User: How can a nanobody grip a surface where nonpolar helix side chains lie among charged groups that are costly to strip of water? The target is a NifU N-terminal domain-containing protein of the NIF FeS cluster assembly system, from Alphaproteobacteria.

Target sequence: MEQIYQDRILVFARAARDATPLENATHRASVSNPTCGDRVDISLIVEGDRIRAVSAAVRGCALCEAGAGLLMGSLDDMPLQTLDDMRADLTAWLGGEDKADINGDVAVFEPVRAIRNRHKCVTLAFEAGVKALSADGDAG

Starting nanobody: QVQLVESGGGLVQAEGSLRLSCLVSGDILFILNMGWYRQAPGKQREFVARIGLLGNTYYADSVRGRFTISKDNSKKTLYLQMGSLQPEDTAVYYCRLTSGGPYWGQGTQVTVSS

In silico complex, binder last:
């Protein structure tokens, strides 16, 4: 049972490692977790109120890579507001809240809920995405 | 390189059914999600259905209950079972997958006549 969850997390991590860079990104950001040394470089193509494409490059642990994989799988061609909504819901769910509408792929991270010092690994890519969208006013 | 080939489209009477297939070929290590989109003449391409890495599904409200998305990982094939078809379902249907960036098929025409 626990090995099956670990394998599923690794599937997401591999997806992040295999992601193709976005040449025409409209929004970019980098964030780091100084506690564990993880770093995420995110790029987005935003058109109107939608995220048309997302790519995340990770230097860090497998959980950070898996969080990036979750982000890319969840936000690809989705409404813009989905990103911050998912970041908030994921953070709350990891912290113990019962989220009936949370994305079923998030359940892969159930074993991480009990390991509080690993929550930031999972959420870092989403934080990078919010930062990238917040930098929209700096274009120019 | 990665190729997506749709099949199964055609002409069908209202209330009829069709099953679309999308064969994925080429050198791709991981598929994050797969889905179906459609584009009617003069309209923007719109989301129809999506299936994630672990098999969870999501549908546009306009097709929920009538369409079923599924996949066969061993055959690298995505399916869309379309039931209770109506003239407004007439469109070119596209297969899409994501492995970081998106890949699209060339589309298959579905025409629903009254």

Expert: It needs to cover the nonpolar parts while giving polar groups partners. Every structure and binding outcome here is computed rather than measured. At the start, the binder's CDR2 lies against the target's R8, V11, F12 and V108, and CDR1 against A15, D18, M72 and G73. CDR3 engages D76, and the binder's framework Y37 hydrogen-bonds to D77. Numbering is sequential along each chain, not an antibody scheme.

User: The first step is L54V in CDR2, where leucine touches the target's R8 and V108. Is this variant predicted to bind worse than the starting design?

Expert: No, better, and it becomes the running best. Valine keeps R8 and trades V108 for the target's V11 and F12. The shorter branch probably fits more snugly against that helix.

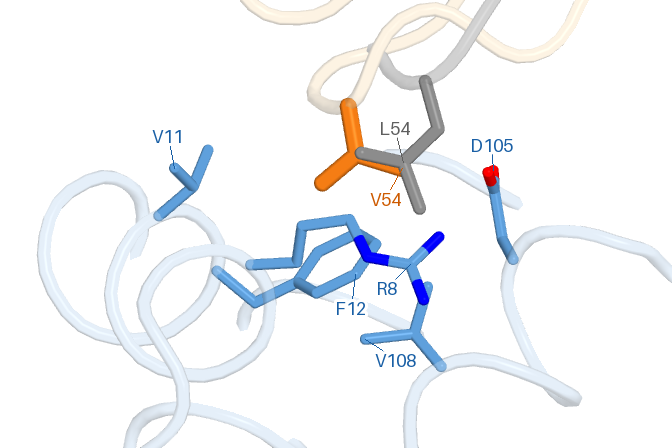
L54V near the target's R8, V11, F12 and V108, with the old side chain gray, the new one orange and target residues blue. Dashes in these pictures mark polar contacts in a single prediction; the discussion ignores those that don't recur across predictions.

User: In CDR2, Y58 hydrogen-bonds to the target's N103. Does Y58N hurt predicted binding?

Expert: Yes, badly, and it is dropped. No reliable binding arrangement emerges. Asparagine may be too short to reach N103, a bond that could matter in this particular pose.

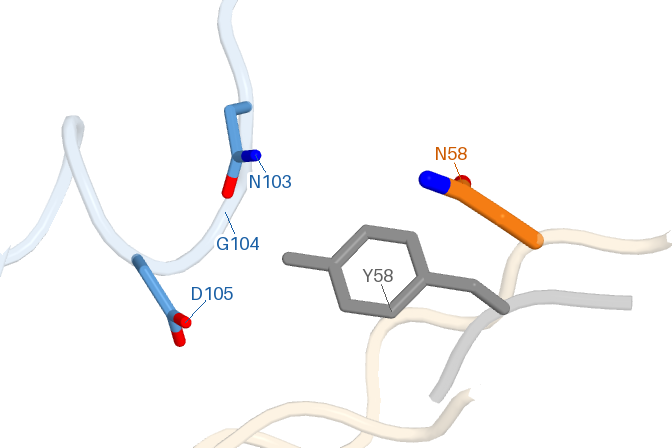
Y58N beside the target's N103, G104 and D105.

User: P102 in CDR3 has no consistent target contact. Tell me whether P102L leaves predicted binding better or worse than the running best.

Expert: Far worse, so proline stays. The binder's placement becomes uncertain, and the contacts do not explain why.

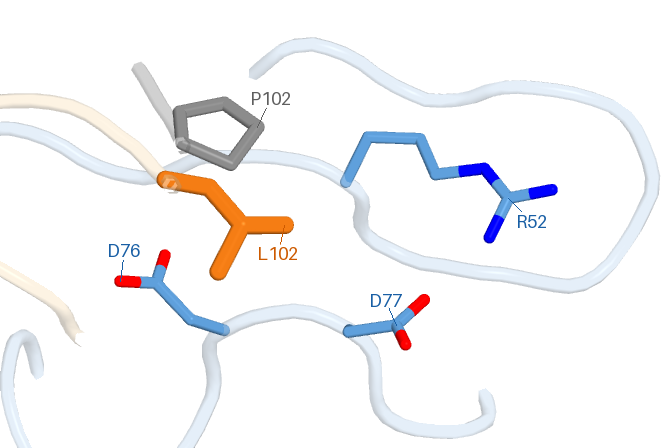
P102L with the target's R52, D76 and D77.

User: This step combines L29N, F30Y, L32M and N33Y in CDR1. L29 grazes the target's D18, F30 rests on it, L32 covers M72 and G73, and N33 hydrogen-bonds to D76 and the G73 backbone. Is the variant expected to bind worse?

Expert: Yes, worse, and none is kept. The complex cannot be modelled with confidence. A bulky tyrosine may disrupt N33's bonds, but no single edit can be blamed.

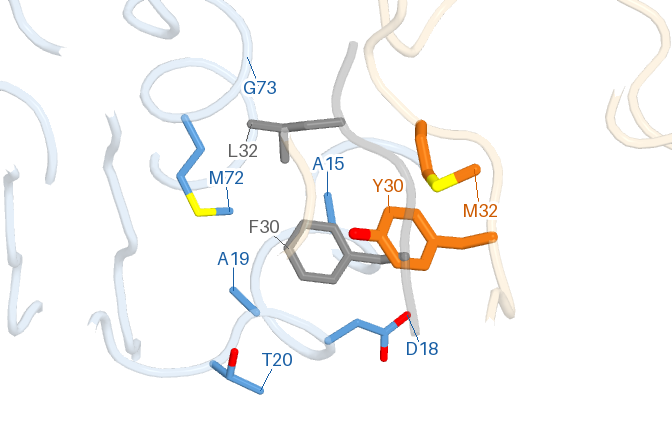
F30Y and L32M, laid onto the earlier pose, near the target's A15, D18, M72 and G73.

User: F30 leans on the target's D18, G52 in CDR2 has no stable partner, and Y58 bonds to N103. Do F30D, G52T and Y58N together hurt modelled binding?

Expert: No, they help, and all three enter the running best. The pose shifts. D30 forms a salt bridge with the target's R14 and touches V11 and A15, though it sits near the like-charged D18. T52 hydrogen-bonds to the target's D105, and the binder's L32 gains F12, A15 and G69. N58 has no lasting contact. Since Y58N alone is damaging, its companions apparently compensate, though their shares cannot be separated.

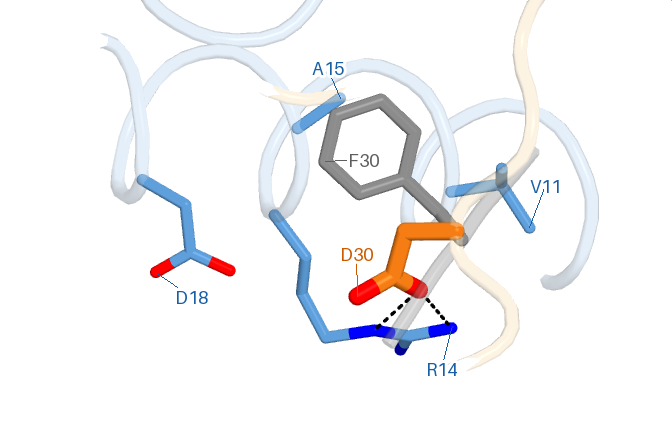
F30D, with the old binder laid onto the new pose, near the target's V11, R14, A15 and D18.

User: G100 in CDR3 brushes the target's A15, D18, A19 and T20. Tell me whether G100F is predicted to bind better or worse.

Expert: Worse, so it is dropped. The ring settles on A15 and D18, but the binder's D30 loses packing against R14, and its L32 loses G69. The bulk may nudge CDR1 out of place.

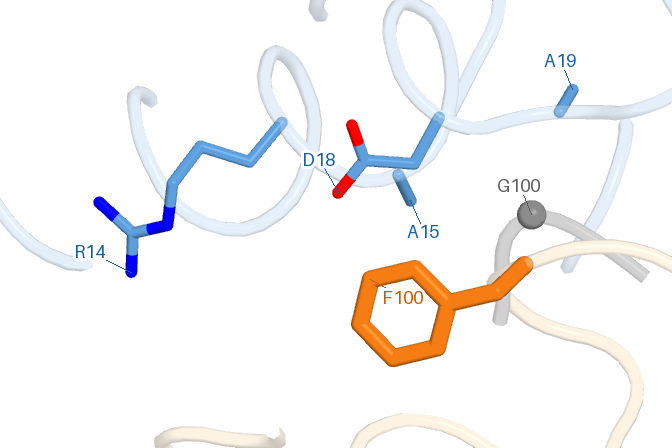
G100F beside the target's R14, A15, D18 and A19.

User: D30 pairs with the target's R14, while N56 in CDR2 skims G104 and S99 in CDR3 skims A15. Is a variant with D30S, N56H and S99L worse in the predictions?

Expert: Yes, worse, and the running best stands. In a shifted pose, L99 contacts the target's A15, D18 and A19 and bonds backbone to backbone with T20. However, S30 lacks the salt bridge, H56 finds no partner, and the binder's L32 and Y37 lose packing. Those losses plausibly outweigh the gain.

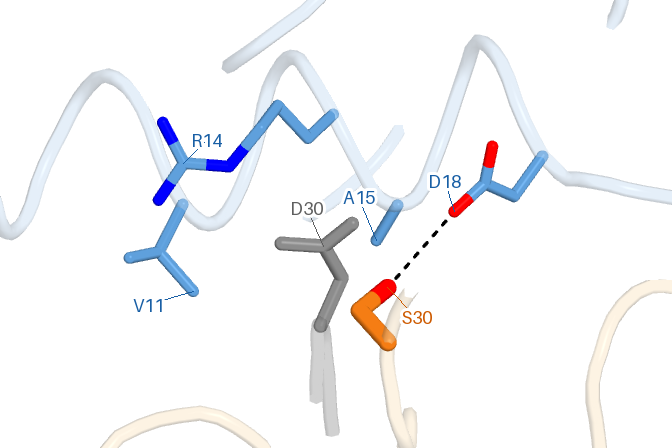
D30S near the target's V11, R14, A15 and D18.

User: L53 in CDR2 nestles against the target's R8, V11 and F12, and its backbone bonds to D105. Does L53W hurt predicted binding?

Expert: Yes, severely, so leucine stays. No dependable pose appears, perhaps because tryptophan's double ring is too large for this patch.

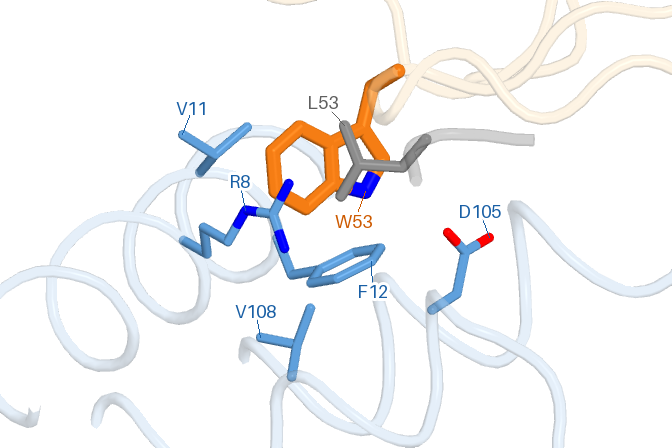
L53W among the target's R8, V11, F12, D105 and V108.

User: L32 touches the target's F12, A15, G69, M72 and G73. Tell me whether L32H leaves computed binding better or worse.

Expert: Worse, and it is set aside. Histidine keeps only A15 from that group and hydrogen-bonds to the target's D18. A polar ring seems ill suited to the nonpolar space between the helices.

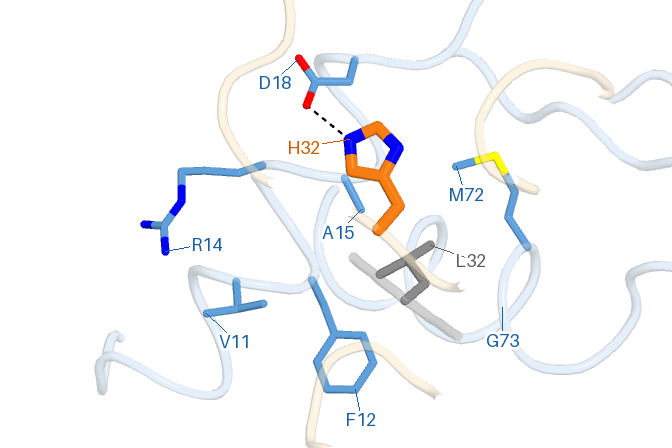
L32H with the target's F12, A15, D18, M72 and G73.

User: Take L32V, R50K and L53V. L32 sits between the helices, R50 in CDR2 lightly meets the target's D76, D77 and M78, and L53 covers R8, V11 and F12. Is this variant predicted to be worse?

Expert: Yes, far worse, and nothing carries forward. V32 loses steady contact, K50 makes only glancing ones, and V53 gives up R8 and the backbone bond to the target's D105. The valines probably lack reach, though no edit is isolated.

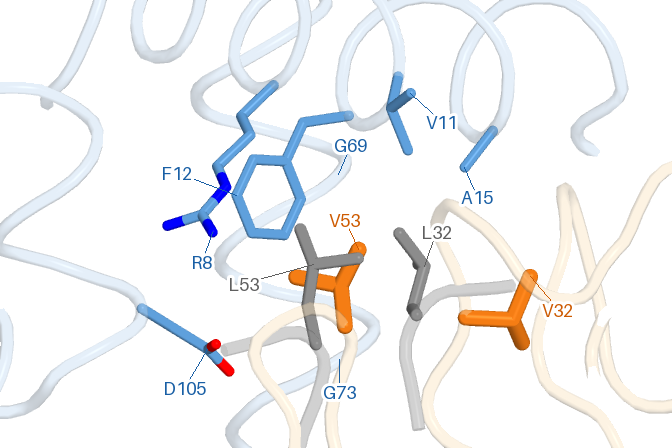
L32V and L53V near the target's R8, V11, F12, A15 and G73.

User: I31 in CDR1 grazes the target's V11, L32 spans F12 to M72, and G100 hovers by D18 and T20. Do I31L, L32F and G100L hurt modelled binding?

Expert: Yes, greatly, and all are dropped. L31 has no stable contact, F32 meets only the target's V11 and A15, and L100 rests on D18. The binder's D30 also loses its salt bridge. Added bulk at 32 or 100 may displace CDR1.

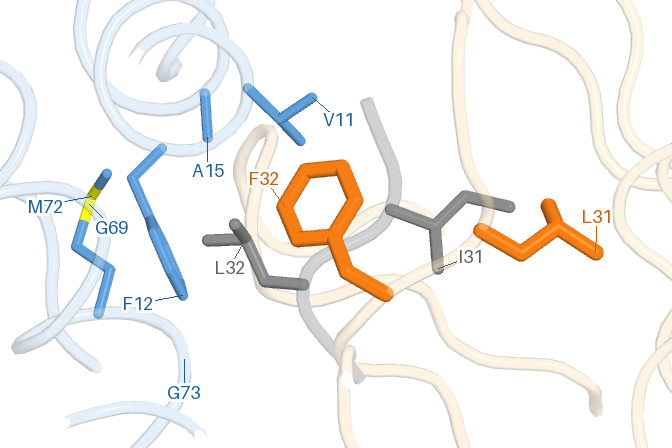
L32F and I31L beside the target's V11, F12, A15 and M72.

User: Consider L29E, L53F, G100K and P102L. L29 and P102 lack steady contacts, L53 lies on the target's R8, V11 and F12, and G100 skims D18 and its neighbours. Tell me whether predicted binding ends up better or worse.

Expert: Far better, and all four join the running best. F53 keeps leucine's contacts and adds the target's V108, suggesting that a single ring fills the patch well. K100 lies against the target's D18, where positive charge may help, and bonds backbone to backbone with T20. E29 has no regular partner, and L102 grazes the target's R52, A53 and D76. No edit earns sole credit, and the contacts do not explain why P102L is now tolerated.

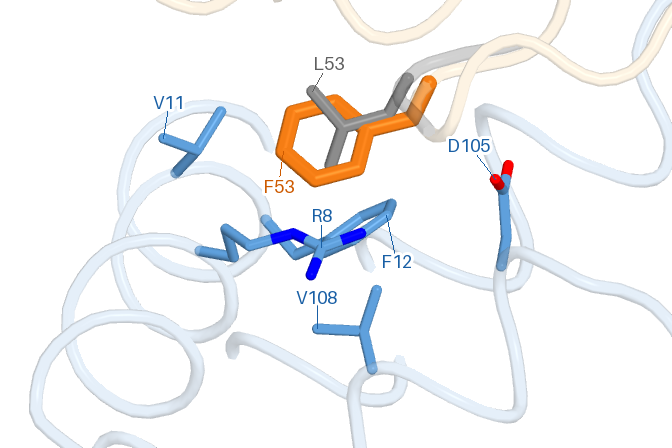
L53F among the target's R8, V11, F12, D105 and V108.

User: T52 hydrogen-bonds to the target's D105. Is the T52L variant expected to bind worse than the running best?

Expert: Yes, worse, so threonine stays. Leucine touches D105 without bonding, and the binder's L32 loses M72. Covering a carboxylate with hydrocarbon in place of a hydroxyl is probably costly.

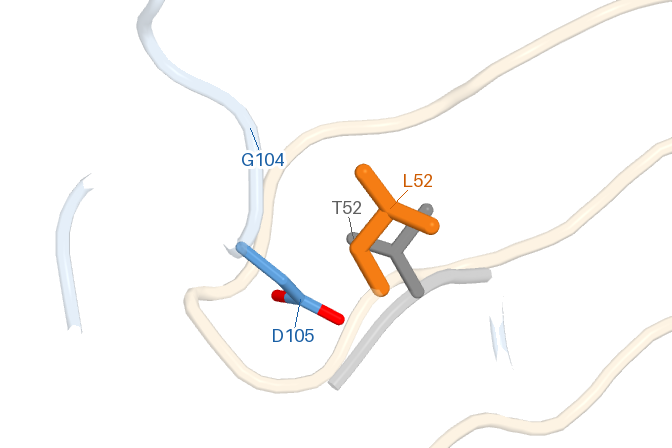
T52L beside the target's G104 and D105.

User: R96 in CDR3 forms a salt bridge with the target's D76. Does R96H hurt predicted binding?

Expert: Yes, heavily, and arginine is retained. The binder can no longer be placed reliably. Histidine is shorter and mostly neutral, so it likely cannot sustain the bridge.

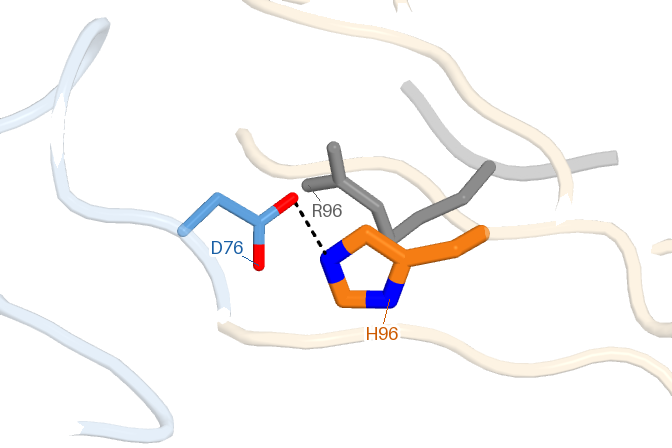
R96H with the target's D76.

User: L32 contacts the target's F12, A15, M72 and G73. V54 touches G104 and D105, its backbone bonding to the latter, and R96 pairs with D76. Tell me whether L32F, V54H and R96Y leave computed binding better or worse.

Expert: Far worse, so they are discarded. There is no trustworthy pose to inspect. Losing the charge at 96 and crowding position 32 would fit earlier steps, while V54H's part is unknown.

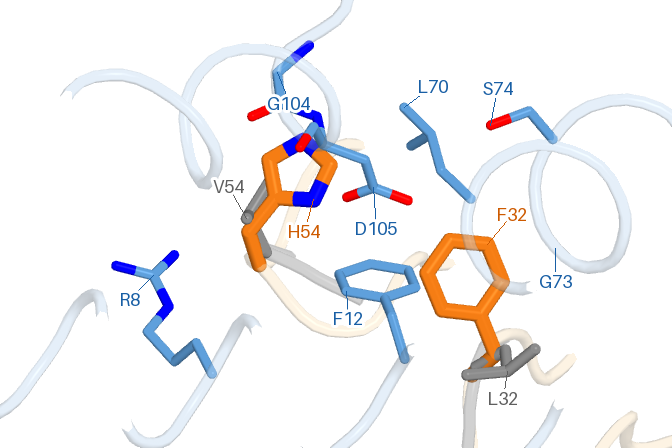
L32F and V54H, laid onto the earlier pose, near the target's F12, G73, G104 and D105.

User: Which design is best overall?

Expert: The one carrying L29E, F30D, G52T, L53F, L54V, Y58N, G100K and P102L. It is predicted to bind far better than the start, with a confidently modelled interface.

Final sequence: QVQLVESGGGLVQAEGSLRLSCLVSGDIEDILNMGWYRQAPGKQREFVARITFVGNTNYADSVRGRFTISKDNSKKTLYLQMGSLQPEDTAVYYCRLTSKGLYWGQGTQVTVSS

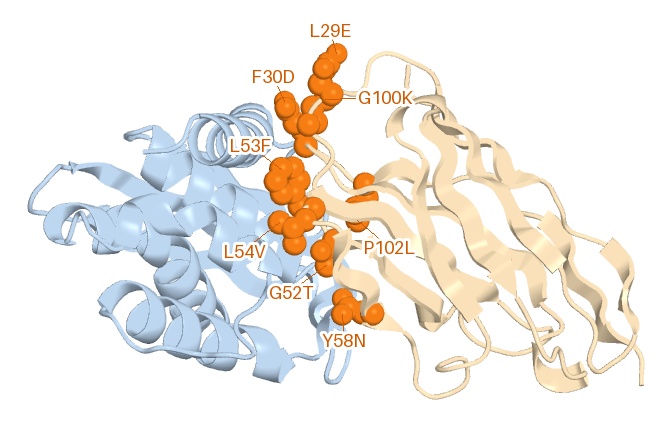
The whole final complex, with the target pale blue, the binder pale orange and side chains that differ from the start as orange spheres.

User: What does this target want from a binder?

Expert: The predictions favor a closely sized nonpolar core: leucine at binder position 32 between the helices, phenylalanine at 53 against the target's V11, F12 and V108, and a compact valine at 54. Around it they favor matched polar partners: aspartate at 30 for the target's R14, threonine at 52 for D105, arginine at 96 and threonine at 98 for D76, and perhaps lysine at 100 beside D18. The binder's N33 and Y37 add hydrogen bonds to the G73 backbone and D77. The choices at 30, 53 and 100 rest on combined edits, and those at 58 and 102 depend on context.

The predictions disfavor histidine at 32 or 96, leucine at 52, tryptophan at 53 and phenylalanine at 100. Every variant that replaces L32 fares worse, so they favor leaving that leucine in place.